Minibinder design against 3-hydroxyacyl-[acyl-carrier-protein] dehydratase

The target is 3-hydroxyacyl-[acyl-carrier-protein] dehydratase from Paenibacillus albiflavus.

Target sequence: MGGSSLNNIDIRSVLRHRYPFLLIDRIVEHQYGEMVVAVKNVTNNEPWTTGHFPENPVYPGVFIFESMAQAGGILFYDFSQKDGSERPRFAWLAGAEKIKFLKPVVPGDILRIAANKDIMAGNVAKVSCTAYVDDQKVATARVLYVFE

Starting binder: GKVEIEINAKGIKNQKDFEKELDKAIDENADKLPSPALRARARKEAIDFFKDIKRIAKKRGEPLAKLASPKLVLDIDADYDDDDLGGDGSFDLD

Folding the sequences together gives this model.
């Protein structure tokens, strides 16, 4: 677990996603193979705001889900490899279940996403993700990954 | 918290074979799964996960063993409660 040093990690060294599809901004807490907490800042100047919706921007549910899915993918990144040869892992989204959107998310909100491993075998894992704004649940999902 | 259940996956061809080995593993770990409800939940989660692995293997054109080694190590959160209620009931994708 890399405490305060996690705040300085370039997320692009951990995830393969890039603008405009890279949604996770920071890793706050990480225990390899067990849990991760990550942050997505929701802002007024993101590409989706012009279309969803011009008069009343609301962070799309599918982007809330993608934010949770990206966070869960970090769970199996091994920060203990210090030689700079580490590469972002490739993870297939093989499915999802129990997806719920509980509260709207708007510009100015900070999504805090907690992801916890539920079950795994080999390189296949099912991970429970919960997104919070101001310590209130705004979304949940269970995500099925295949890691390569 | 976490309960690690090891299942011998060698020779498992179908769900019925998996369930037989799973039931043996749950029985061997009964002290870590203290209630019938928790054992039933662990069983359901493992079976659903096995179905997911089979589906993935078929879709990718790969043998089942490639995605799961000859052993399946199931790491189940023994303290987990299935609580999916969190909001006021108002639900909107957008």
């Amino acid at each position: 677990m890399g405490g305060s040093s996690l705040n300085n990690i370039d997320i692009r060294s951990v995830l393969r996603h890039r603008y405009p599809f890279l949604l996770i901004d920071r890793i706050v807490e990480h225990q390899y193979g067990e849990m991760v907490v990550a942050v997505k800042n929701v802002t007024n100047n993101e590409p989706w705001t012009t279309g969803h919706f011009p008069e009343n921007p609301v962070y799309p549910g599918v982007f809330i889900f993608e934010s949770m899915a990206q966070a869960g993918g970090i769970l199996f990144y091994d920060f203990s490899q210090k030689d700079g040869s580490e590469r972002p892992r490739f993870a297939w989204l093989a499915g999802a279940e129990k997806i719920k959107f509980l509260k709207p998310v708007v510009p100015g909100d900070i999504l805090r996403i907690a992801a916890n491993k539920d079950i795994m075998a080999g390189n296949v894992a099912k991970v429970s993700c919960t997104a919070y704004v101001d310590d209130q649940k705004v979304a949940t999902a269970r995500v099925l990954y295949v890691f390569e | 918290g976490k309960v690690e259940i090891e299942i011998n996956a060698k020779g498992i061809k179908n769900q019925k074979d998996f369930e037989k080995e799973l039931d043996k593993a749950i029985d061997e770990n009964a002290d870590k799964l203290p209630s019938p409800a928790l054992r039933a939940r662990a069983r359901k989660e493992a079976i659903d996960f096995f179905k997911d692995i089979k589906r993935i293997a078929k879709k990718r054109g790969e043998p089942l063993a490639k995605l799961a080694s000859p052993k399946l190590v199931l790491d189940i959160d023994a303290d987990y409660d299935d609580d999916d209620l969190g909001g006021d009931g108002s639900f909107d994708l957008d």

All structures and binding effects here come from computation, not measurement.

Round 1. According to the prediction, a binder with leucine in place of Lys2, aspartate in place of Glu45 and tyrosine in place of Phe49 binds far worse than the starting design, which remains the current lead. Phe49 lies against a largely nonpolar target patch including Ile119, Met120, Val124 and Leu144, while Glu45 pairs with target Arg142. Tyrosine's hydroxyl may suit that patch poorly, but the variant cannot be placed reliably.

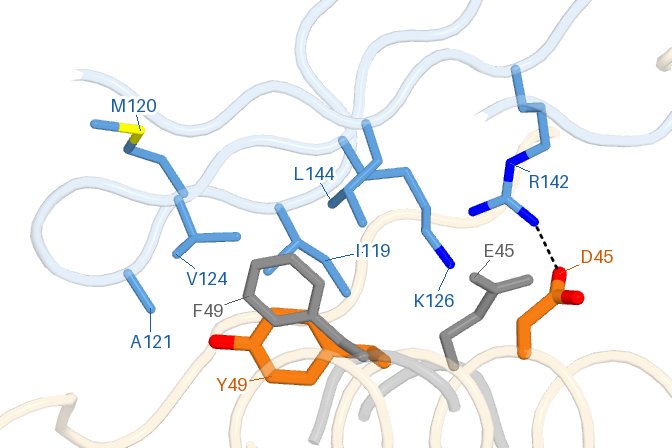
Tyrosine replacing Phe49 and aspartate replacing Glu45 (old side chains gray, new orange), with target Ile119, Val124 and Arg142 (blue). Each close-up shows one of several predicted models, with close polar atoms joined by dashes; the discussion ignores those that don't recur across predictions.

Round 2. From what the model says, valine in place of Ile53, tryptophan in place of Ile56 and phenylalanine in place of Gly87 likely diminish binding greatly. All three gain target contacts, but position 56 trades target Leu144 for Trp92, and binder Arg55 loses its hydrogen bond to target Ala94. Tryptophan may be too bulky here.

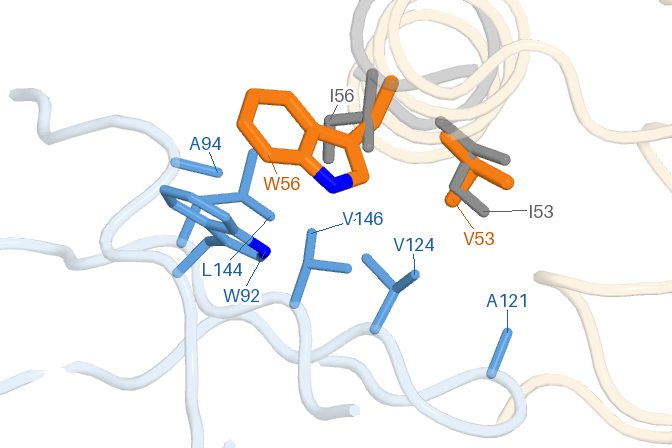
Tryptophan replacing Ile56 and valine replacing Ile53, with target Trp92, Ala94, Val124 and Leu144.

Round 3. If serine replaces Asp52, glutamate replaces Asp75 and threonine replaces Leu93, the predicted verdict is impairment. Ser52 still touches target Leu144 but has no charge to pair with target Lys126, a plausible cost. Glu75 keeps both the salt bridge to target Lys117 and the like charge beside target Glu34. Thr93 loses a backbone hydrogen bond to target Gly61.

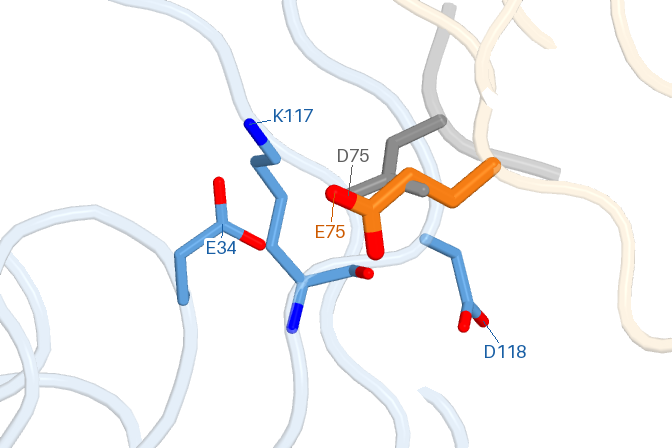
Glutamate replacing Asp75, with target Glu34, Lys117 and Asp118.

Round 4. The variant with aspartate in place of Glu45, leucine in place of Val73 and asparagine in place of Asp84 is predicted to bind worse than the current lead. The shorter Asp45 still reaches target Arg142, and the other positions have little contact before or after, so the contacts leave the decline unexplained.

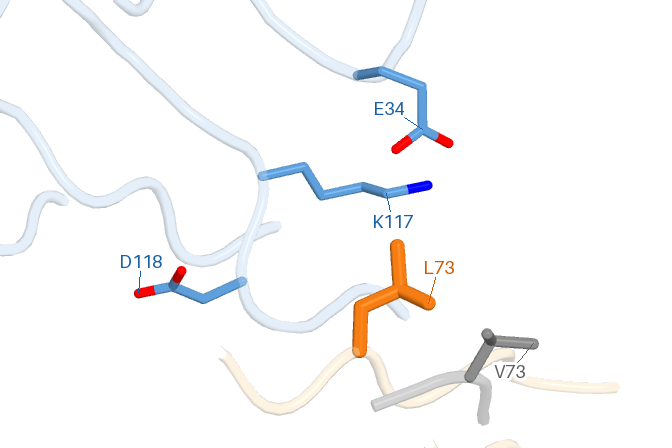
Leucine replacing Val73, with target Lys117 and Asp118.

Round 5. The model suggests that isoleucine in place of both Gly87 and Asp92 likely diminishes binding. Neither loop position has a steady partner in the lead, and Ile92 gains one in target Lys103. That gain does not account for the result.

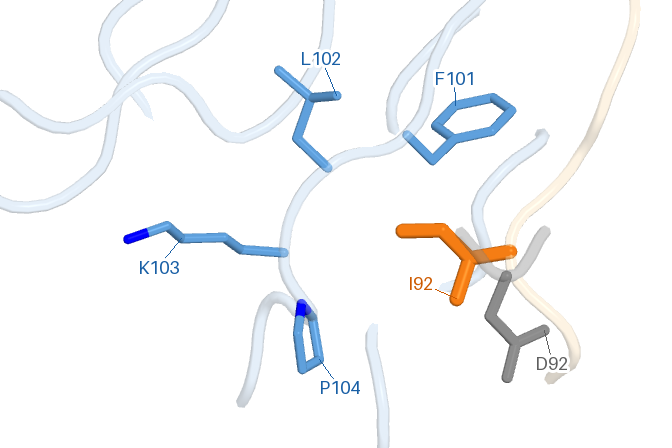
Isoleucine replacing Asp92, with target Phe101 and Lys103.

Round 6. With glutamate in place of Lys2, methionine in place of Phe49 and leucine in place of Phe91, the computed verdict is impairment. Met49 loses the ring's contacts with target Met120 and Ala121, suggesting that a flexible chain covers the patch less well. Glu2 takes over binder Asp75's salt bridge to target Lys117 but sits near the target's acidic Glu34. Leu91 keeps target Phe101 and adds Leu102.

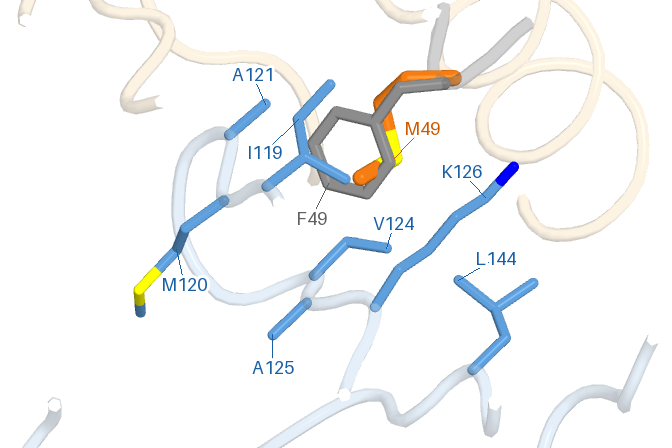
Methionine replacing Phe49, with target Ile119, Met120, Ala121 and Val124.

Round 7. According to the prediction, a binder with asparagine in place of Asp75 and proline in place of Gly86 binds about as well as the current lead, which stays. Neutral Asn75 gives up both attraction to target Lys117 and repulsion from target Glu34, which may cancel, and gains a backbone hydrogen bond to target Asp118. Pro86 finds no steady partner.

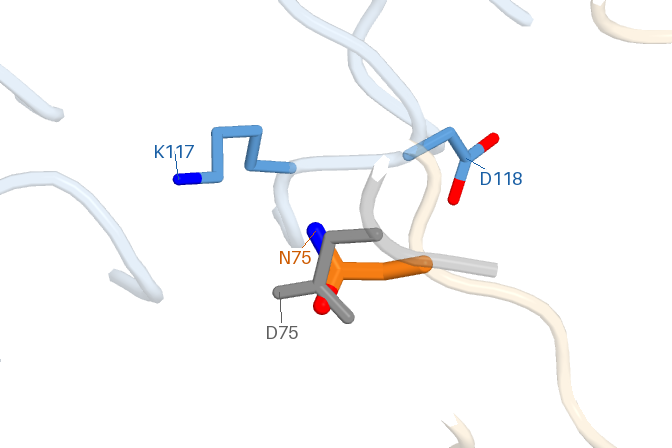
Asparagine replacing Asp75, with target Lys117 and Asp118.

Round 8. From what the model says, asparagine in place of Asp52, methionine in place of Leu93 and valine in place of Asp94 likely diminish binding. Asn52 keeps aspartate's size but loses the salt bridge to target Lys126, again suggesting that this charge pair matters. Position 93 moves its backbone hydrogen bond from target Gly61 to His52, and position 94 stays peripheral.

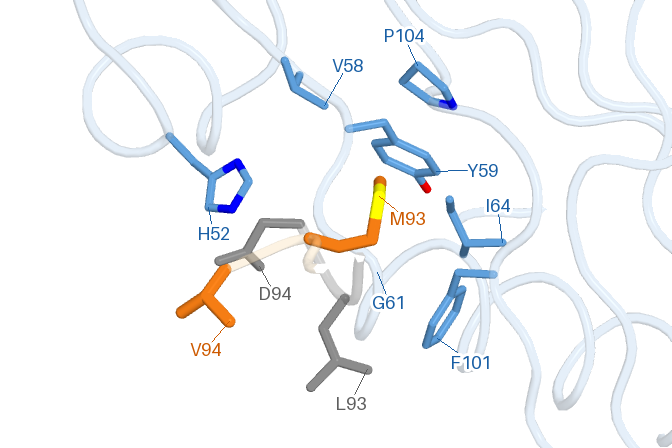
Methionine replacing Leu93 and valine replacing Asp94, with target His52, Gly61 and Phe101.

Round 9. If aspartate replaces Glu45, glutamate replaces Asp52 and threonine replaces Phe91, the expected result is impairment. The binder shifts, though Asp45 still pairs with target Arg142. Glu52 loses target Lys126 and lies near the target's acidic Glu97, so length may matter as well as charge. Thr91 gives up the ring's contact with target Phe101.

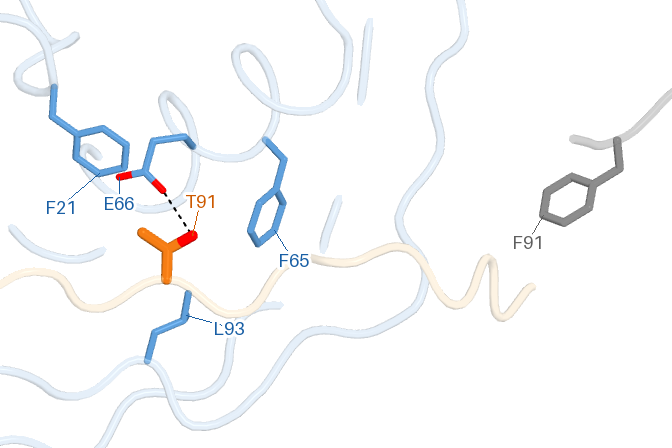
Threonine replacing Phe91, with target Phe21, Phe65, Glu66 and Leu93.

Round 10. The variant with lysine in place of Phe49 and asparagine in place of Asp94 is predicted to bind far worse than the current lead. No dependable bound structure emerges. Since Asp94 only grazes the target, the likelier cause is exchanging the ring for a charge on a nonpolar patch beside target Lys126.

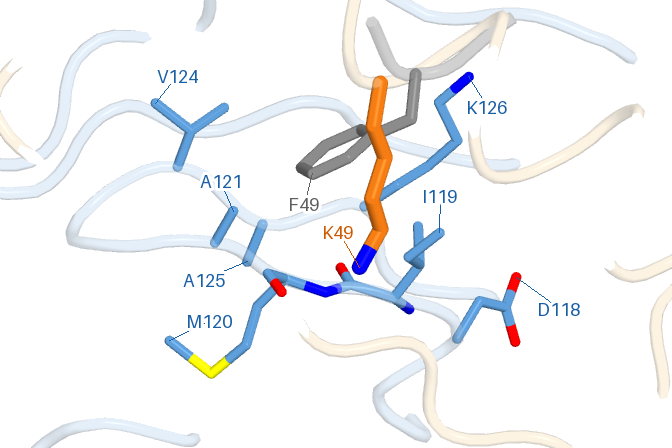
Lysine replacing Phe49, overlaid on the lead's pose, with target Ile119, Val124 and Lys126.

Round 11. The model suggests that methionine in place of Asp88 and glutamine in place of Leu93 likely leave binding about the same, and neither is kept. Met88 has no lasting contact, and Gln93 loses leucine's contacts with target Gly61 and Phe101. These tail contacts therefore appear dispensable.

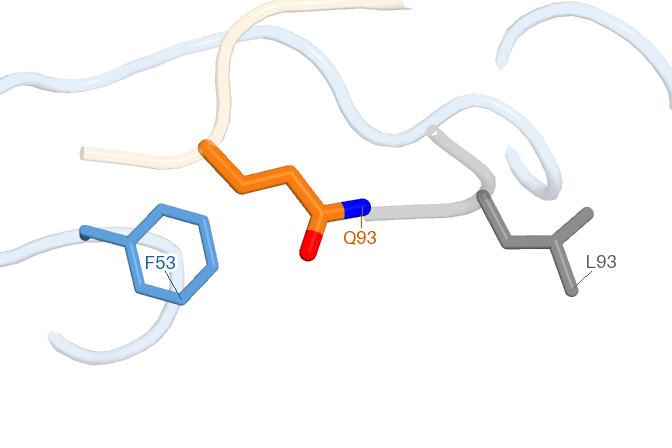
Glutamine replacing Leu93, with target Phe53.

Round 12. With valine in place of Phe49, methionine in place of Leu72 and tyrosine in place of Asp84, the predicted verdict is severe impairment. The binder's placement becomes uncertain. Valine is nonpolar but probably too small to cover the ring's patch, although changing Leu72, which rests on target Ala121, may contribute.

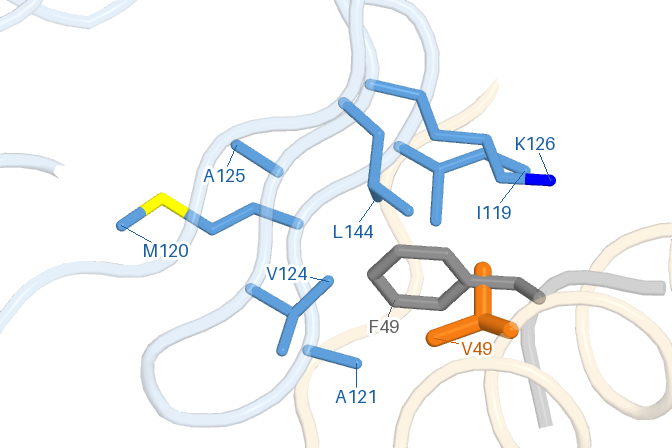
Valine replacing Phe49, with target Ile119, Val124 and Leu144.

Round 13. According to the prediction, a binder with serine in place of Glu4 and leucine in place of Ala9 binds better, and it becomes the current lead. Position 4 remains without a steady partner, and Leu9 only brushes target Ala121. Elsewhere, binder Leu67 gains a backbone hydrogen bond to target Asn123 and packs against Val124, while binder Ala68 meets target Ala121. Binder Arg55 loses its bond to target Ala94. The benefit seems indirect, perhaps from reseating the binder's third helix.

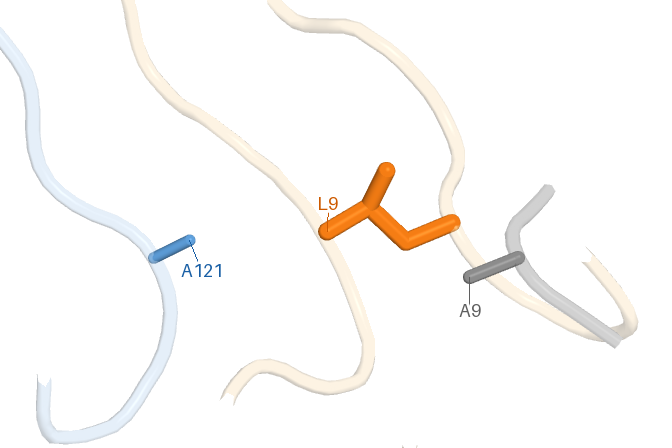
Leucine replacing Ala9, with target Ala121.

Round 14. From what the model says, glutamate in place of both Leu85 and Gly87, with tyrosine in place of Gly89, likely has little effect on binding, so the lead stays. Glu85 loses leucine's packing against target Leu102, and the others gain nothing firm. This stretch of loop seems to contribute little.

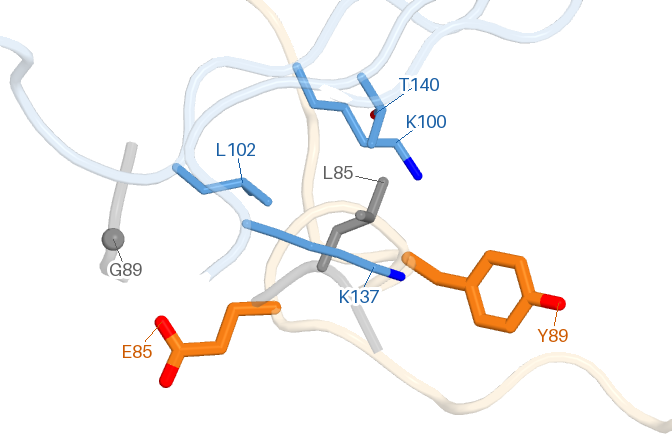
Glutamate replacing Leu85 and tyrosine replacing Gly89, with target Lys100 and Leu102.

Round 15. If tyrosine replaces Lys2 and methionine replaces Leu9, the computed verdict is essentially no change, and neither is kept. Lys2's hydrogen bond to the backbone of target Lys117 disappears, as does Leu9's light touch on target Ala121. Neither contact appears essential.

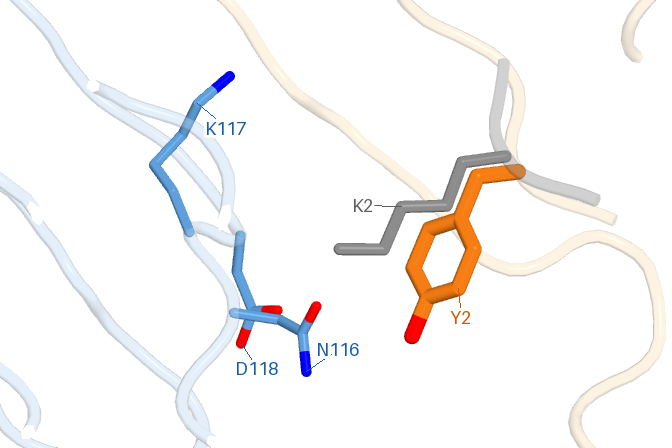
Tyrosine replacing Lys2, with target Asn116, Lys117 and Asp118.

Round 16. The variant with valine in place of Ile12, glycine in place of Ser69 and lysine in place of Asp75 is predicted to bind better and becomes the current lead. Lys75 turns repulsion from target Glu34 into a salt bridge, giving up target Lys117 but keeping a backbone hydrogen bond to target Asp118. Binder Glu45 also gains target Lys98, and binder Phe91 gains target Ile99. Positions 12 and 69 have little or no contact, so the charge reversal is the likeliest cause, though it is not tested alone.

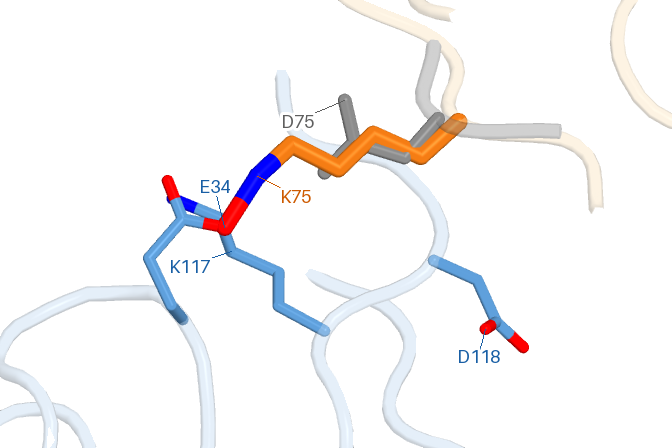
Lysine replacing Asp75, with target Glu34, Lys117 and Asp118.

Round 17. The model suggests that leucine in place of Phe49, methionine in place of Arg60 and tyrosine in place of Leu93 likely diminish binding greatly. The binder shifts, Leu49 loses target Val124, Ala125 and Leu144, and Met60 loses arginine's faint contacts. Tyr93 gains packing and hydrogen bonds around target Gly61, apparently too little to make up for the missing ring at 49.

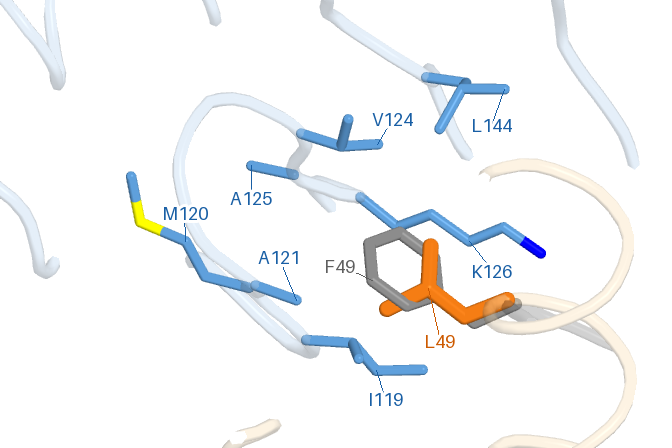
Leucine replacing Phe49, with target Val124, Ala125 and Leu144.

Round 18. With aspartate in place of Phe49, arginine in place of Lys71 and glutamate in place of Asp84, the expected result is severe impairment. The model finds no trustworthy placement. The edits at 71 and 84 conserve charge at peripheral sites, which points to the cost of putting a short acid on the nonpolar patch.

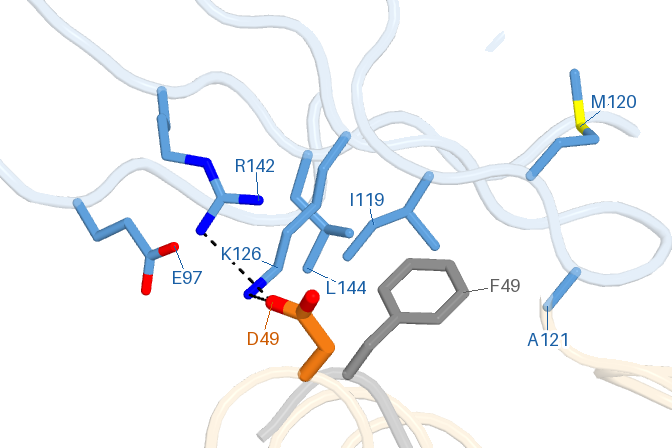
Aspartate replacing Phe49, with target Ile119, Met120 and Leu144.

The best design is the lead from round 16, predicted to bind far better than the start and with a confidently modelled interface. It carries Ser4, Leu9, Val12, Gly69 and Lys75.

Final binder: GKVSIEINLKGVKNQKDFEKELDKAIDENADKLPSPALRARARKEAIDFFKDIKRIAKKRGEPLAKLAGPKLVLKIDADYDDDDLGGDGSFDLD

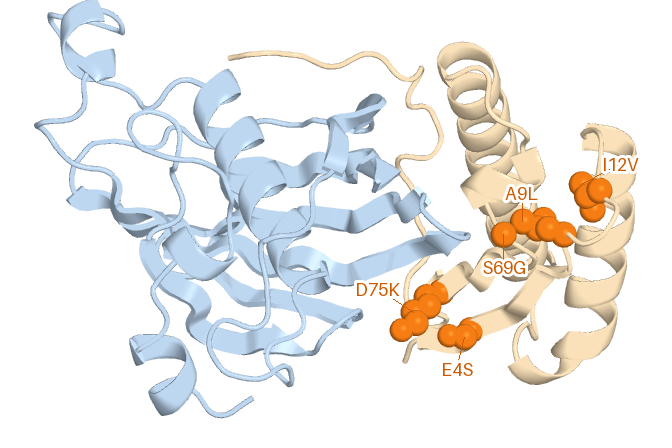
The final complex, with the target pale blue, the binder pale orange and changed side chains as orange spheres.

The predictions favor a binder that covers the nonpolar face of the target's strands around Ile119, Val124 and Leu144. Binder Phe49 appears central, supported by Ile53, Ile56, Leu67, Leu72 and Leu74. Every replacement tried at 49, whether smaller, flexible, hydroxylated or charged, comes with weaker predicted binding, though always alongside other edits. Backbone hydrogen bonds from binder Leu67, Ala68, Val73 and Lys75 line the target from Asp118 to Asn123.

Around this core, the predictions favor matched charges: binder Glu45 with target Lys98 and Arg142, binder Asp52 with target Lys126, and binder Lys75 with target Glu34. They argue against replacing Asp52 and, less clearly, against shortening Glu45 or putting tryptophan at 56. Binder Phe91 contacts target Ile99, but no round that edits the surrounding tail improves predicted binding, even when it adds contacts.